# Tuning a nanobody against a peptidylprolyl isomerase

The target is a protein annotated as a peptidylprolyl isomerase, from Candidatus Competibacteraceae; the sequence may be just one domain. Its binding site is largely helical, with some adjoining loops.

Target sequence: MPITVNGVEITAAAIRAEMQHHPAPSREIAEYAAKLALVAKELLLQEANRLGIAGGDGEERIAKLIERELGNSEDKPGQPRAVSQYLAKLLGRATIDGIDLLDADASLAR

Starting nanobody: QVQLQESGGGLVQPGGSLRLSCAASGDTSFINTMGWYRQSPGKQRELVATIISAGFTDHVYSVKGRFTISRENAKNAWYLQMNSLKPEDTGVYYCHATSIFGYESWGQGTQVTVSS

Backbone model:
């Protein structure tokens, strides 16, 4: 079943390629980890595009997005909670099909 | 970009327990998959357990029921609780992480020795 993030497809080929970076004892967990990584990345890219953040490849634009939106979060070690909360916000506004995120929406944010 | 450091290894008798810790530093915001591998003498490094950003865990059959991987959400750290240790669990244990961008990071390893 194709996964879409606000209408943009995450292809089966992209999932297979990403799975090699998220090894797990079972194929089902590795595949789900790959899907979560791709959904998170697509959400962040779409938000960078919406805000007109340009220049560089997608990873660079995501970095600029995070710096712009979260860069003033002083005294937060490592900033994983701020990024997690930001992702949860984007996830809550998104239309995502083809993946069961029931247990993952808050966990993507973590 | 991400630096990983293991701790908690040591010498333990069969049937004993150890808890390994992995501390992550650097650019940790996008870590998606976290895990533990081990390398026994004369063998290739093998996956032991995985925890993903959604909180799901998985363990290889040989350690299922004895080892538990876990993560503390407020810390950049994950753990491997190892119970009912056997001599065949002896090896160097490495923590591992992958970001949503596919970048992998490895720790330096911590020795676990299970011996009478």
């Amino acid at each position: 079943m194709p996964i879409t993030v606000n209408g943009v497809e995450i292809t089966a080929a992209a999932i297979r390629a990403e799975m090699q970076h998220h090894p797990a004892p079972s194929r089902e967990i590795a595949e789900y980890a790959a899907k979560l990584a791709l959904v998170a990345k697509e959400l962040l890219l779409q938000e960078a595009n919406r805000l007109g953040i340009a220049g560089g490849d997608g990873e660079e634009r995501i970095a600029k997005l995070i710096e712009r939106e979260l860069g003033n979060s002083e005294d937060k070690p490592g900033q994983p909670r701020a990024v997690s909360q930001y992702l949860a916000k984007l996830l809550g506004r998104a239309t995502i099909d083809g993946i069961d995120l029931l247990d993952a929406d808050a966990s993507l944010a973590r | 970009q991400v630096q990983l450091q293991e701790s908690g290894g040591g010498l333990v008798q069969p049937g004993g327990s150890l808890r390994l810790s992995c501390a992550a530093s650097g650019d940790t915001s996008f870590i998606n998959t976290m895990g533990w591998y081990r390398q026994s003498p004369g063998k290739q490094r093998e996956l032991v357990a995985t925890i993903i950003s959604a909180g799901f865990t998985d363990h290889v059959y040989s350690v299922k029921g004895r080892f538990t991987i876990s993560r503390e959400n407020a810390k950049n750290a994950w753990y491997l609780q190892m119970n009912s240790l056997k001599p065949e669990d002896t090896g160097v244990y490495y923590c591992h992480a992958t970001s949503i961008f596919g970048y992998e990071s490895w720790g330096q390893g911590t020795q676990v020795t299970v011996s009478s």

All structures and binding effects here are computed and would need confirming by experiment. Residues are numbered sequentially along each chain, with no antibody numbering scheme. Every swap is in the nanobody, whose binding loops are CDR1, CDR2 and CDR3. The starting design is the first running best.

## Candidate 1

How does Phe30Trp with Asn32Val fare against the running best?

Prediction: It fares worse. In CDR1, Phe30 nestles among target Leu44, Ile62, Ile66 and Val83, while tryptophan keeps only the isoleucines. Valine cannot make Asn32's hydrogen bonds to target His22 and the Ala33 backbone. The pose shifts, and either swap could be responsible.

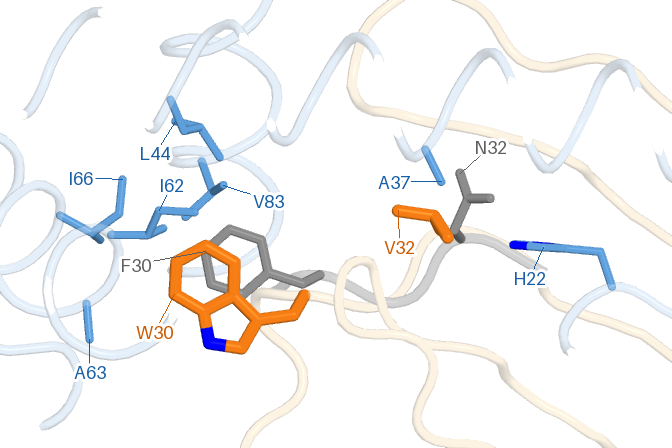
Phe30Trp and Asn32Val near target His22, Ala37, Ile62 and Ile66, with old side chains gray, new ones orange and target residues blue. Here and below, any dashes link polar atoms that lie close in one sampled model; the text goes by what most predictions agree on, which may be fewer bonds.

## Candidate 2

Does Ala54Phe with Tyr103Arg improve, impair or maintain predicted binding?

Prediction: It likely improves it. In CDR2, Ala54 touches target Leu36 and Ala104, with a backbone hydrogen bond to Ser107. In a shifted pose, phenylalanine loses that bond but reaches a hydrophobic patch of target Leu36, Val39, Ala40, Leu87, Leu91 and Leu101. In CDR3, arginine replaces tyrosine's hydrogen bond to target Glu59 with a salt bridge. Either may help, and both carry forward.

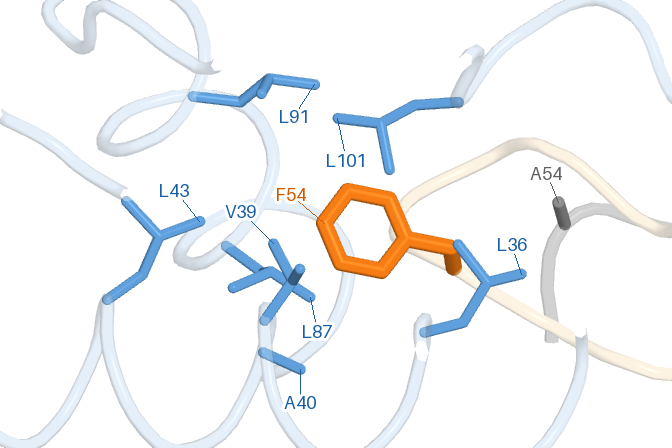
Ala54Phe near target Leu36, Val39, Leu87 and Leu91, with the old binder laid onto the new pose.

## Candidate 3

Does Thr98Gln with Gly102Ser retain, exceed or fall short of the running best's modelled binding?

Prediction: It falls short. In CDR3, Thr98 rests against target His21 and His22; glutamine bonds to the His21 backbone but leaves His22. Serine trades Gly102's backbone bond to His21 for a hydrogen bond to target Glu18. Nanobody Phe30 also loses target Leu44, so the new polar contacts may not repay the lost packing.

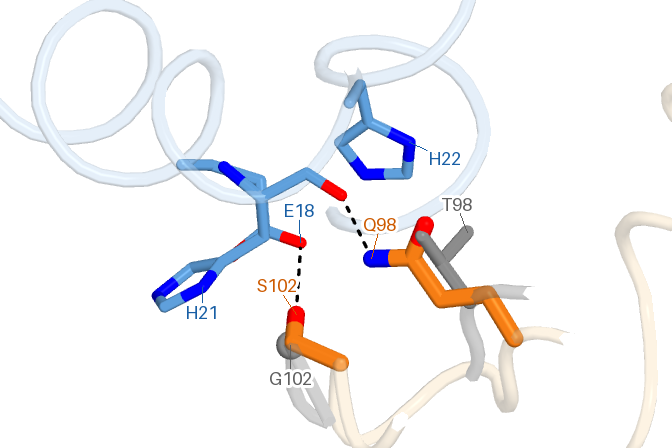
Thr98Gln and Gly102Ser beside target Glu18, His21 and His22.

## Candidate 4

Should Thr57Arg with Gly102Leu be avoided?

Prediction: Yes, modelled binding drops sharply. Position 57 in CDR2 only grazes the target, as threonine or arginine. Leucine loses Gly102's backbone bond to target His21 and finds no steady contact of its own. A bulky side chain may suit this spot poorly, though arginine could share the blame.

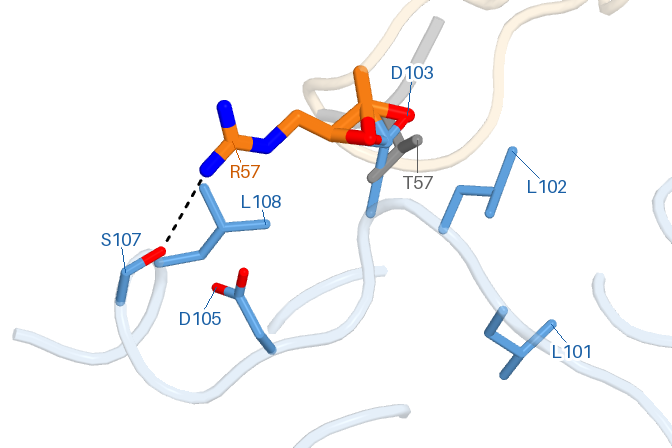
Thr57Arg near target Leu101, Leu102 and Ser107.

## Candidate 5

How does Asn32Trp with Ile100Lys compare with the running best?

Prediction: It fares far worse, and no reliable pose emerges. In the running best, Asn32 lies against target Ala37, and Ile100 in CDR3 against target Ala37, Ala40 and Lys41. Tryptophan may be too large, and lysine would bring positive charge near Lys41, but both explanations are conjecture.

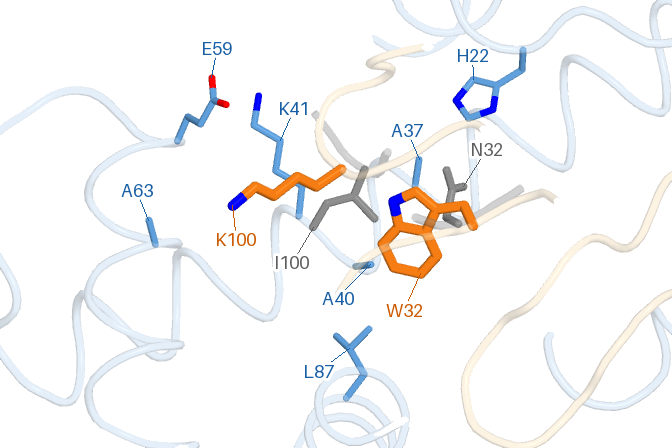
Asn32Trp and Ile100Lys with target Ala37, Ala40 and Lys41.

## Candidate 6

Is Gly102Ser with Arg103Lys expected to improve, impair or maintain binding?

Prediction: It likely maintains it. Serine again trades the backbone bond to target His21 for a bond to Glu18, and lysine keeps the salt bridge to target Glu59. Either positive side chain seems to serve. Serine's acceptance here hints that Thr98Gln is the costlier swap in candidate 3.

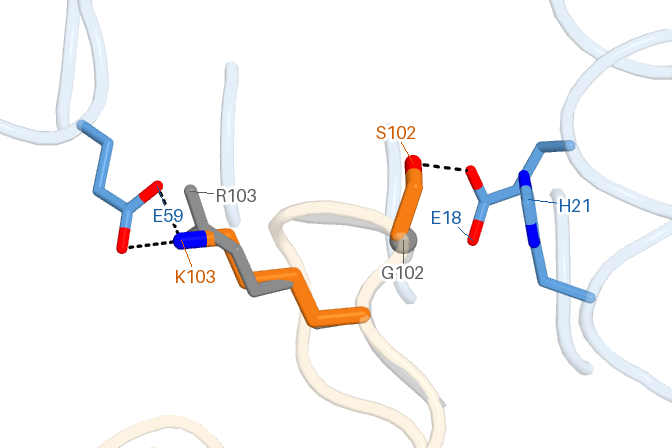
Gly102Ser and Arg103Lys with target Glu18, His21 and Glu59.

## Candidate 7

Does Phe54Gly with Thr98Val match, exceed or fall short of the running best's predicted binding?

Prediction: It exceeds it. Glycine gives up the hydrophobic patch and restores the backbone bond to target Ser107. Valine, shaped like threonine but nonpolar, keeps the packing against target His21 and His22. The pose shifts, and nanobody Asn32 and Thr33 regain hydrogen bonds to His22, which may outweigh the lost patch. Neither swap earns the credit alone; both carry forward alongside Arg103.

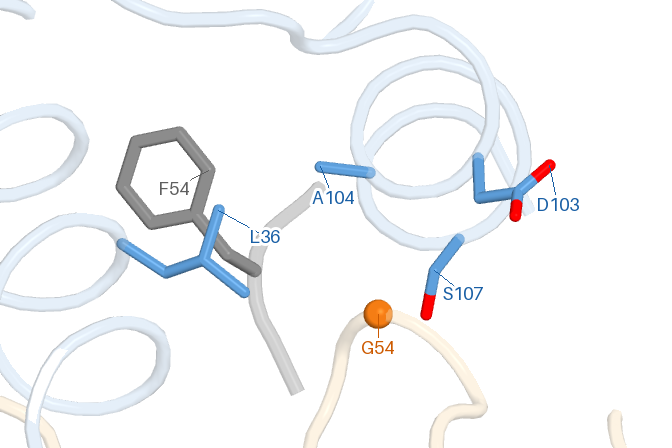
Phe54Gly near target Leu36, Ala104 and Ser107, with the old binder laid onto the new pose.

## Candidate 8

Is Asp58Glu with Ser99Leu a pair to avoid?

Prediction: Yes, computed binding drops. In CDR2, glutamate keeps Asp58's hydrogen bonds to target Ser26 and its packing against Pro25 and Ile29. Position 99 in CDR3 merely brushes target His22 either way. Nanobody Thr50 loses its bond to the target Pro23 backbone, but the contacts offer little further explanation.

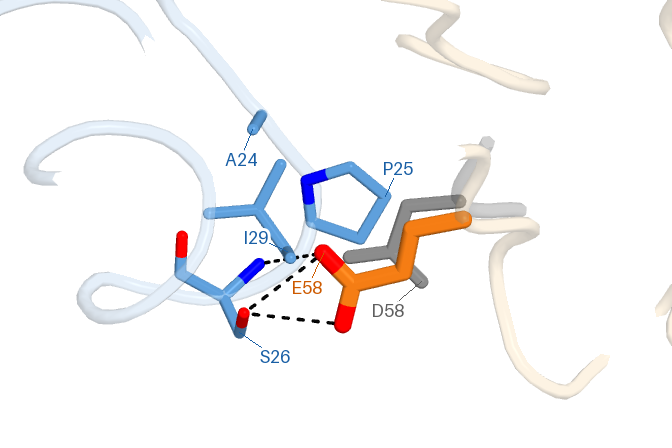
Asp58Glu beside target Pro25, Ser26 and Ile29.

## Candidate 9

How does Ser99Thr with Glu104His fare against the running best?

Prediction: It fares about equally. Threonine, like serine, hardly meets target His22. Glu104 in CDR3 has no steady partner, whereas histidine packs against target His21 and bonds to its backbone. Nanobody Thr33 loses its packing against His22, perhaps offsetting that gain.

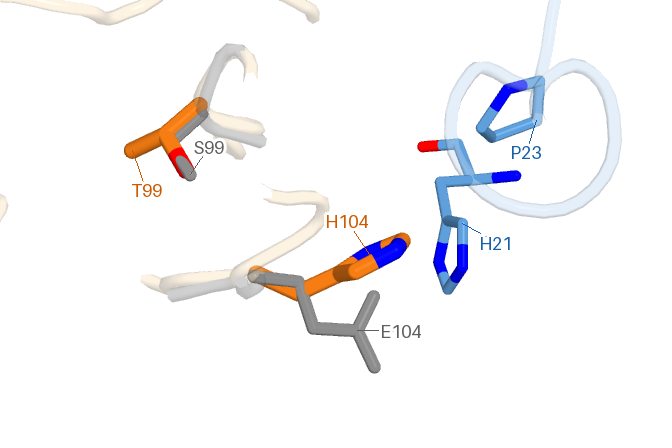
Glu104His and Ser99Thr near target His21 and Pro23.

## Candidate 10

Does Ser53Met with Ser99Thr improve, impair or maintain modelled binding?

Prediction: It likely maintains it. Ser53 in CDR2 skims target Leu36 and Ser107, and the longer, nonpolar methionine settles against Leu36. Thr99 stays marginal to the interface. The added hydrophobic contact brings no clear benefit.

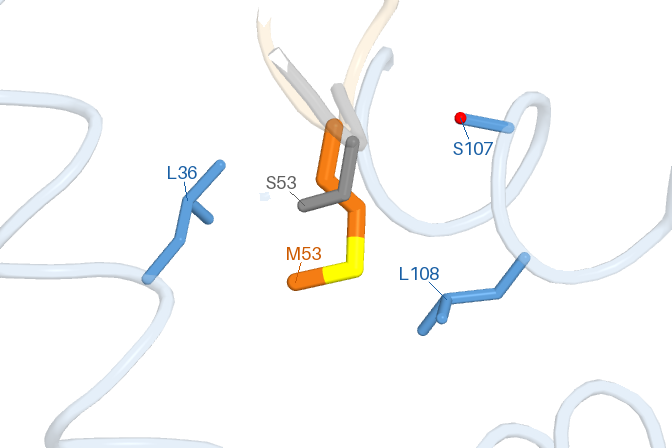
Ser53Met near target Leu36, Ser107 and Leu108.

## Candidate 11

Does Ile52Val with Glu104His retain, exceed or fall short of the running best's computed binding?

Prediction: It retains it. Ile52 in CDR2 covers target Ile29, Tyr32 and Ala33, and the shorter valine lets go of Ile29. His104 again bonds to the target His21 backbone, now packing against Pro23. That may compensate for the hydrogen bonds lost by nanobody Thr33 and Thr50.

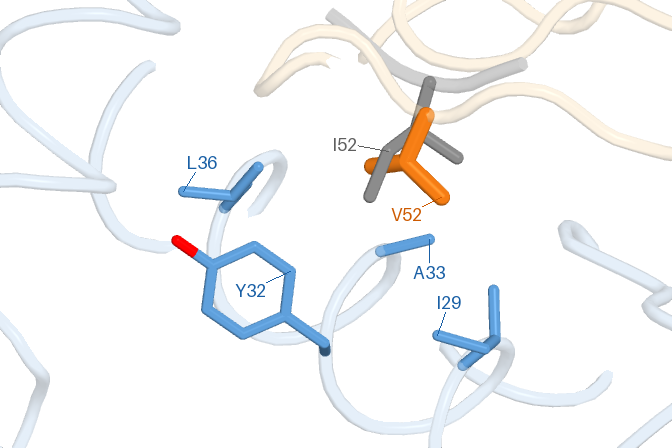
Ile52Val beside target Ile29, Tyr32 and Ala33.

## Candidate 12

Should Thr33Leu with Gly55Asp be avoided?

Prediction: Yes, modelled binding falls. Leucine lacks the hydroxyl with which Thr33 in CDR1 can bond to target His22. In CDR2, aspartate reaches target Ser84 and Leu87, where Gly55 has no steady contact. The pose shifts and nanobody Asn32 also loses its His22 bond, suggesting that the new contacts do not replace this polar anchor.

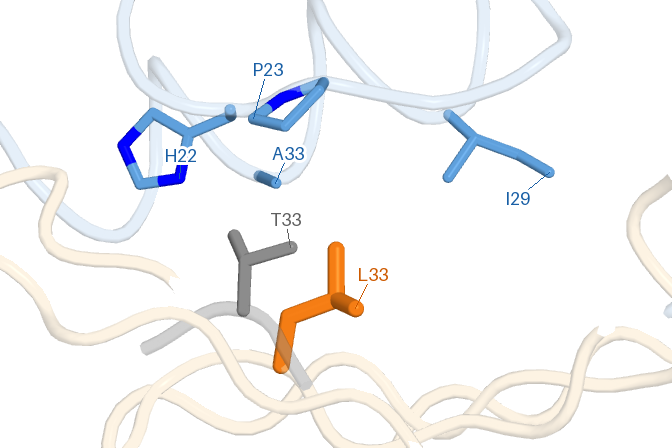
Thr33Leu near target His22, Pro23 and Ala33.

## Candidate 13

How does Ile52Pro with Val98Gln compare with the running best?

Prediction: It fares far worse, with no trustworthy placement on the target. Proline may distort CDR2 where Ile52 meets target Ile29, Tyr32 and Ala33. Glutamine replaces the compact valine against target His21 and His22, and it also features in the weaker prediction for candidate 3. The individual effects remain unknown.

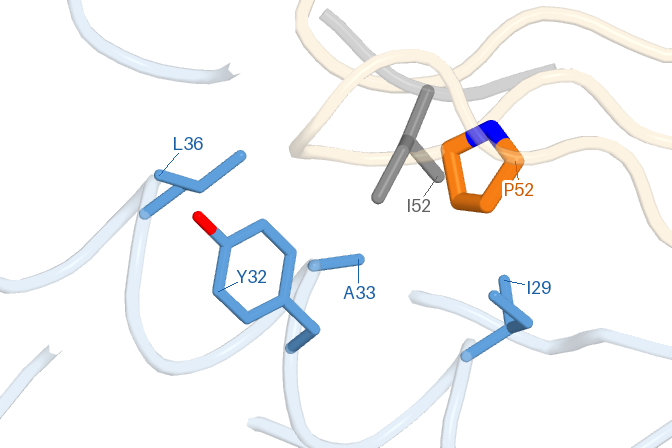
Ile52Pro near target Ile29, Tyr32 and Ala33, with the variant laid onto the earlier design's pose.

## Candidate 14

Is Phe56Tyr with Ser99Glu expected to improve, impair or maintain binding?

Prediction: It likely maintains it. In CDR2, tyrosine preserves Phe56's aromatic packing against target Tyr32 while exchanging target Asp103 for Ile29. Glu99 puts negative charge near target Glu59, and nanobody Phe30 loses target Leu44, yet no clear overall penalty appears.

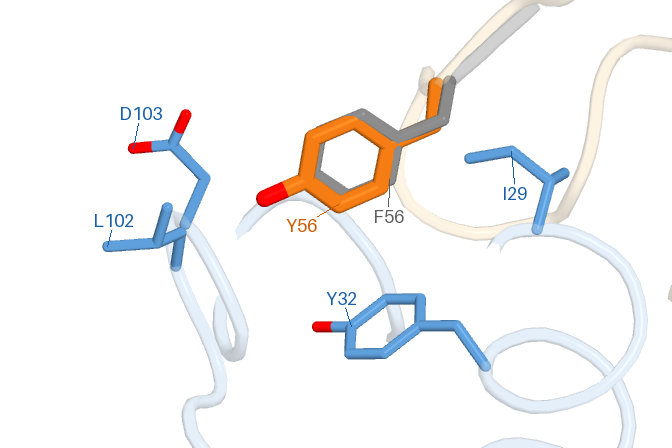
Phe56Tyr near target Ile29, Tyr32 and Asp103.

## Candidate 15

Does Asp58Tyr with Phe101Tyr retain, exceed or fall short of the running best's predicted binding?

Prediction: It falls far short, and its pose is unresolved. A bulky ring may be unable to reproduce Asp58's hydrogen bonds to target Ser26. Phe101 in CDR3 packs against target Lys41, Glu59 and Ile62, where an added hydroxyl might not fit. Neither explanation is tested separately.

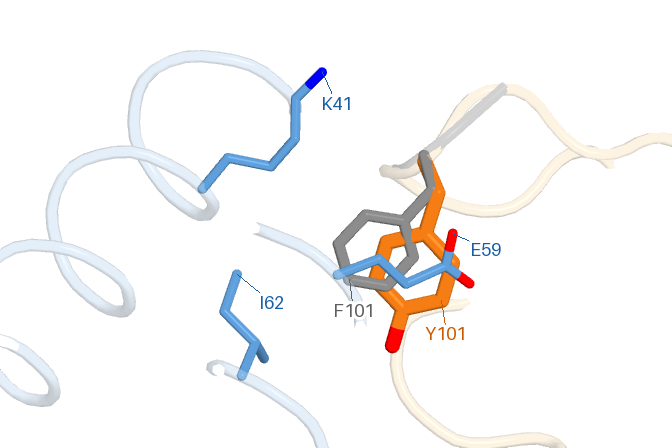
Phe101Tyr near target Lys41, Glu59 and Ile62, with the variant laid onto the earlier design's pose.

## Candidate 16

Is Phe30Ile with Ile100Arg a pair to avoid?

Prediction: Yes, expected binding drops steeply, and no dependable pose is found. Isoleucine may underfill Phe30's hydrophobic site around target Leu44 and Ile66. Arginine, like lysine in candidate 5, would put positive charge where Ile100 packs against target Ala37, Ala40 and Lys41. Either swap could drive the loss.

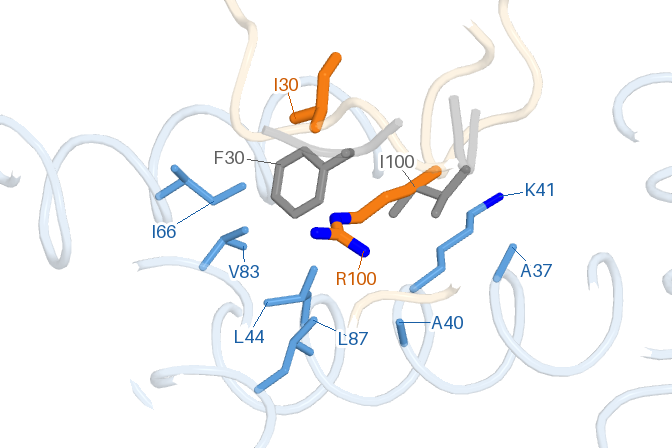
Ile100Arg and Phe30Ile with target Ala37, Lys41, Leu44 and Ile66.

## The overall best

Candidate 7 is the overall best, with a confidently modelled interface and better predicted binding than the start. Its net changes are Ala54Gly, Thr98Val and Tyr103Arg.

Final nanobody: QVQLQESGGGLVQPGGSLRLSCAASGDTSFINTMGWYRQSPGKQRELVATIISGGFTDHVYSVKGRFTISRENAKNAWYLQMNSLKPEDTGVYYCHAVSIFGRESWGQGTQVTVSS

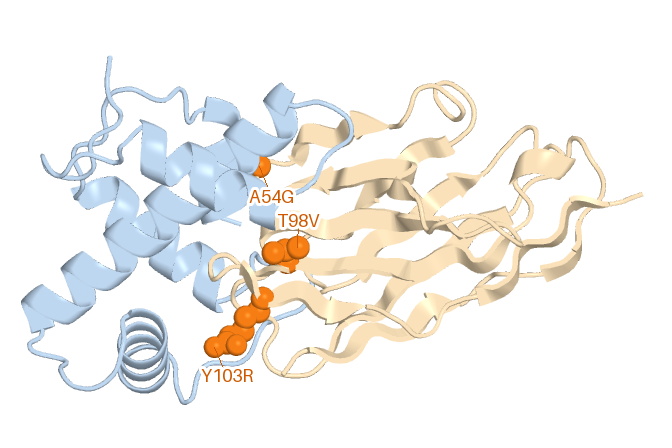
The whole final complex, with the target pale blue, the nanobody pale orange and side chains that differ from the start as orange spheres.

## What does this target want from a binder?

The predictions favor well-fitted nonpolar side chains: Phe30 among target Leu44, Ile62, Ile66 and Val83, Ile100 against target Ala37, Ala40 and Lys41, and Phe101 by target Ile62. They also favor isoleucine or valine at 52 and an aromatic ring at 56, both against target Tyr32, and a compact residue such as valine at 98 against target His21 and His22.

The favored polar contacts run from Asn32 and Thr33 to target His22, from Thr50 to the target Pro23 backbone, from Asp58 to target Ser26, and from Gly54's backbone to target Ser107. Arginine or lysine at 103 complements target Glu59. Added contacts from positions 53 and 104 bring no clear gain.

Because the swaps come in pairs, the cautions are inferences. The predictions argue against replacing Phe30, removing the hydrogen-bonding groups at 32 and 33, or placing proline at 52, a longer or bulkier residue at 58, glutamine at 98, positive charge at 100 or leucine at 102.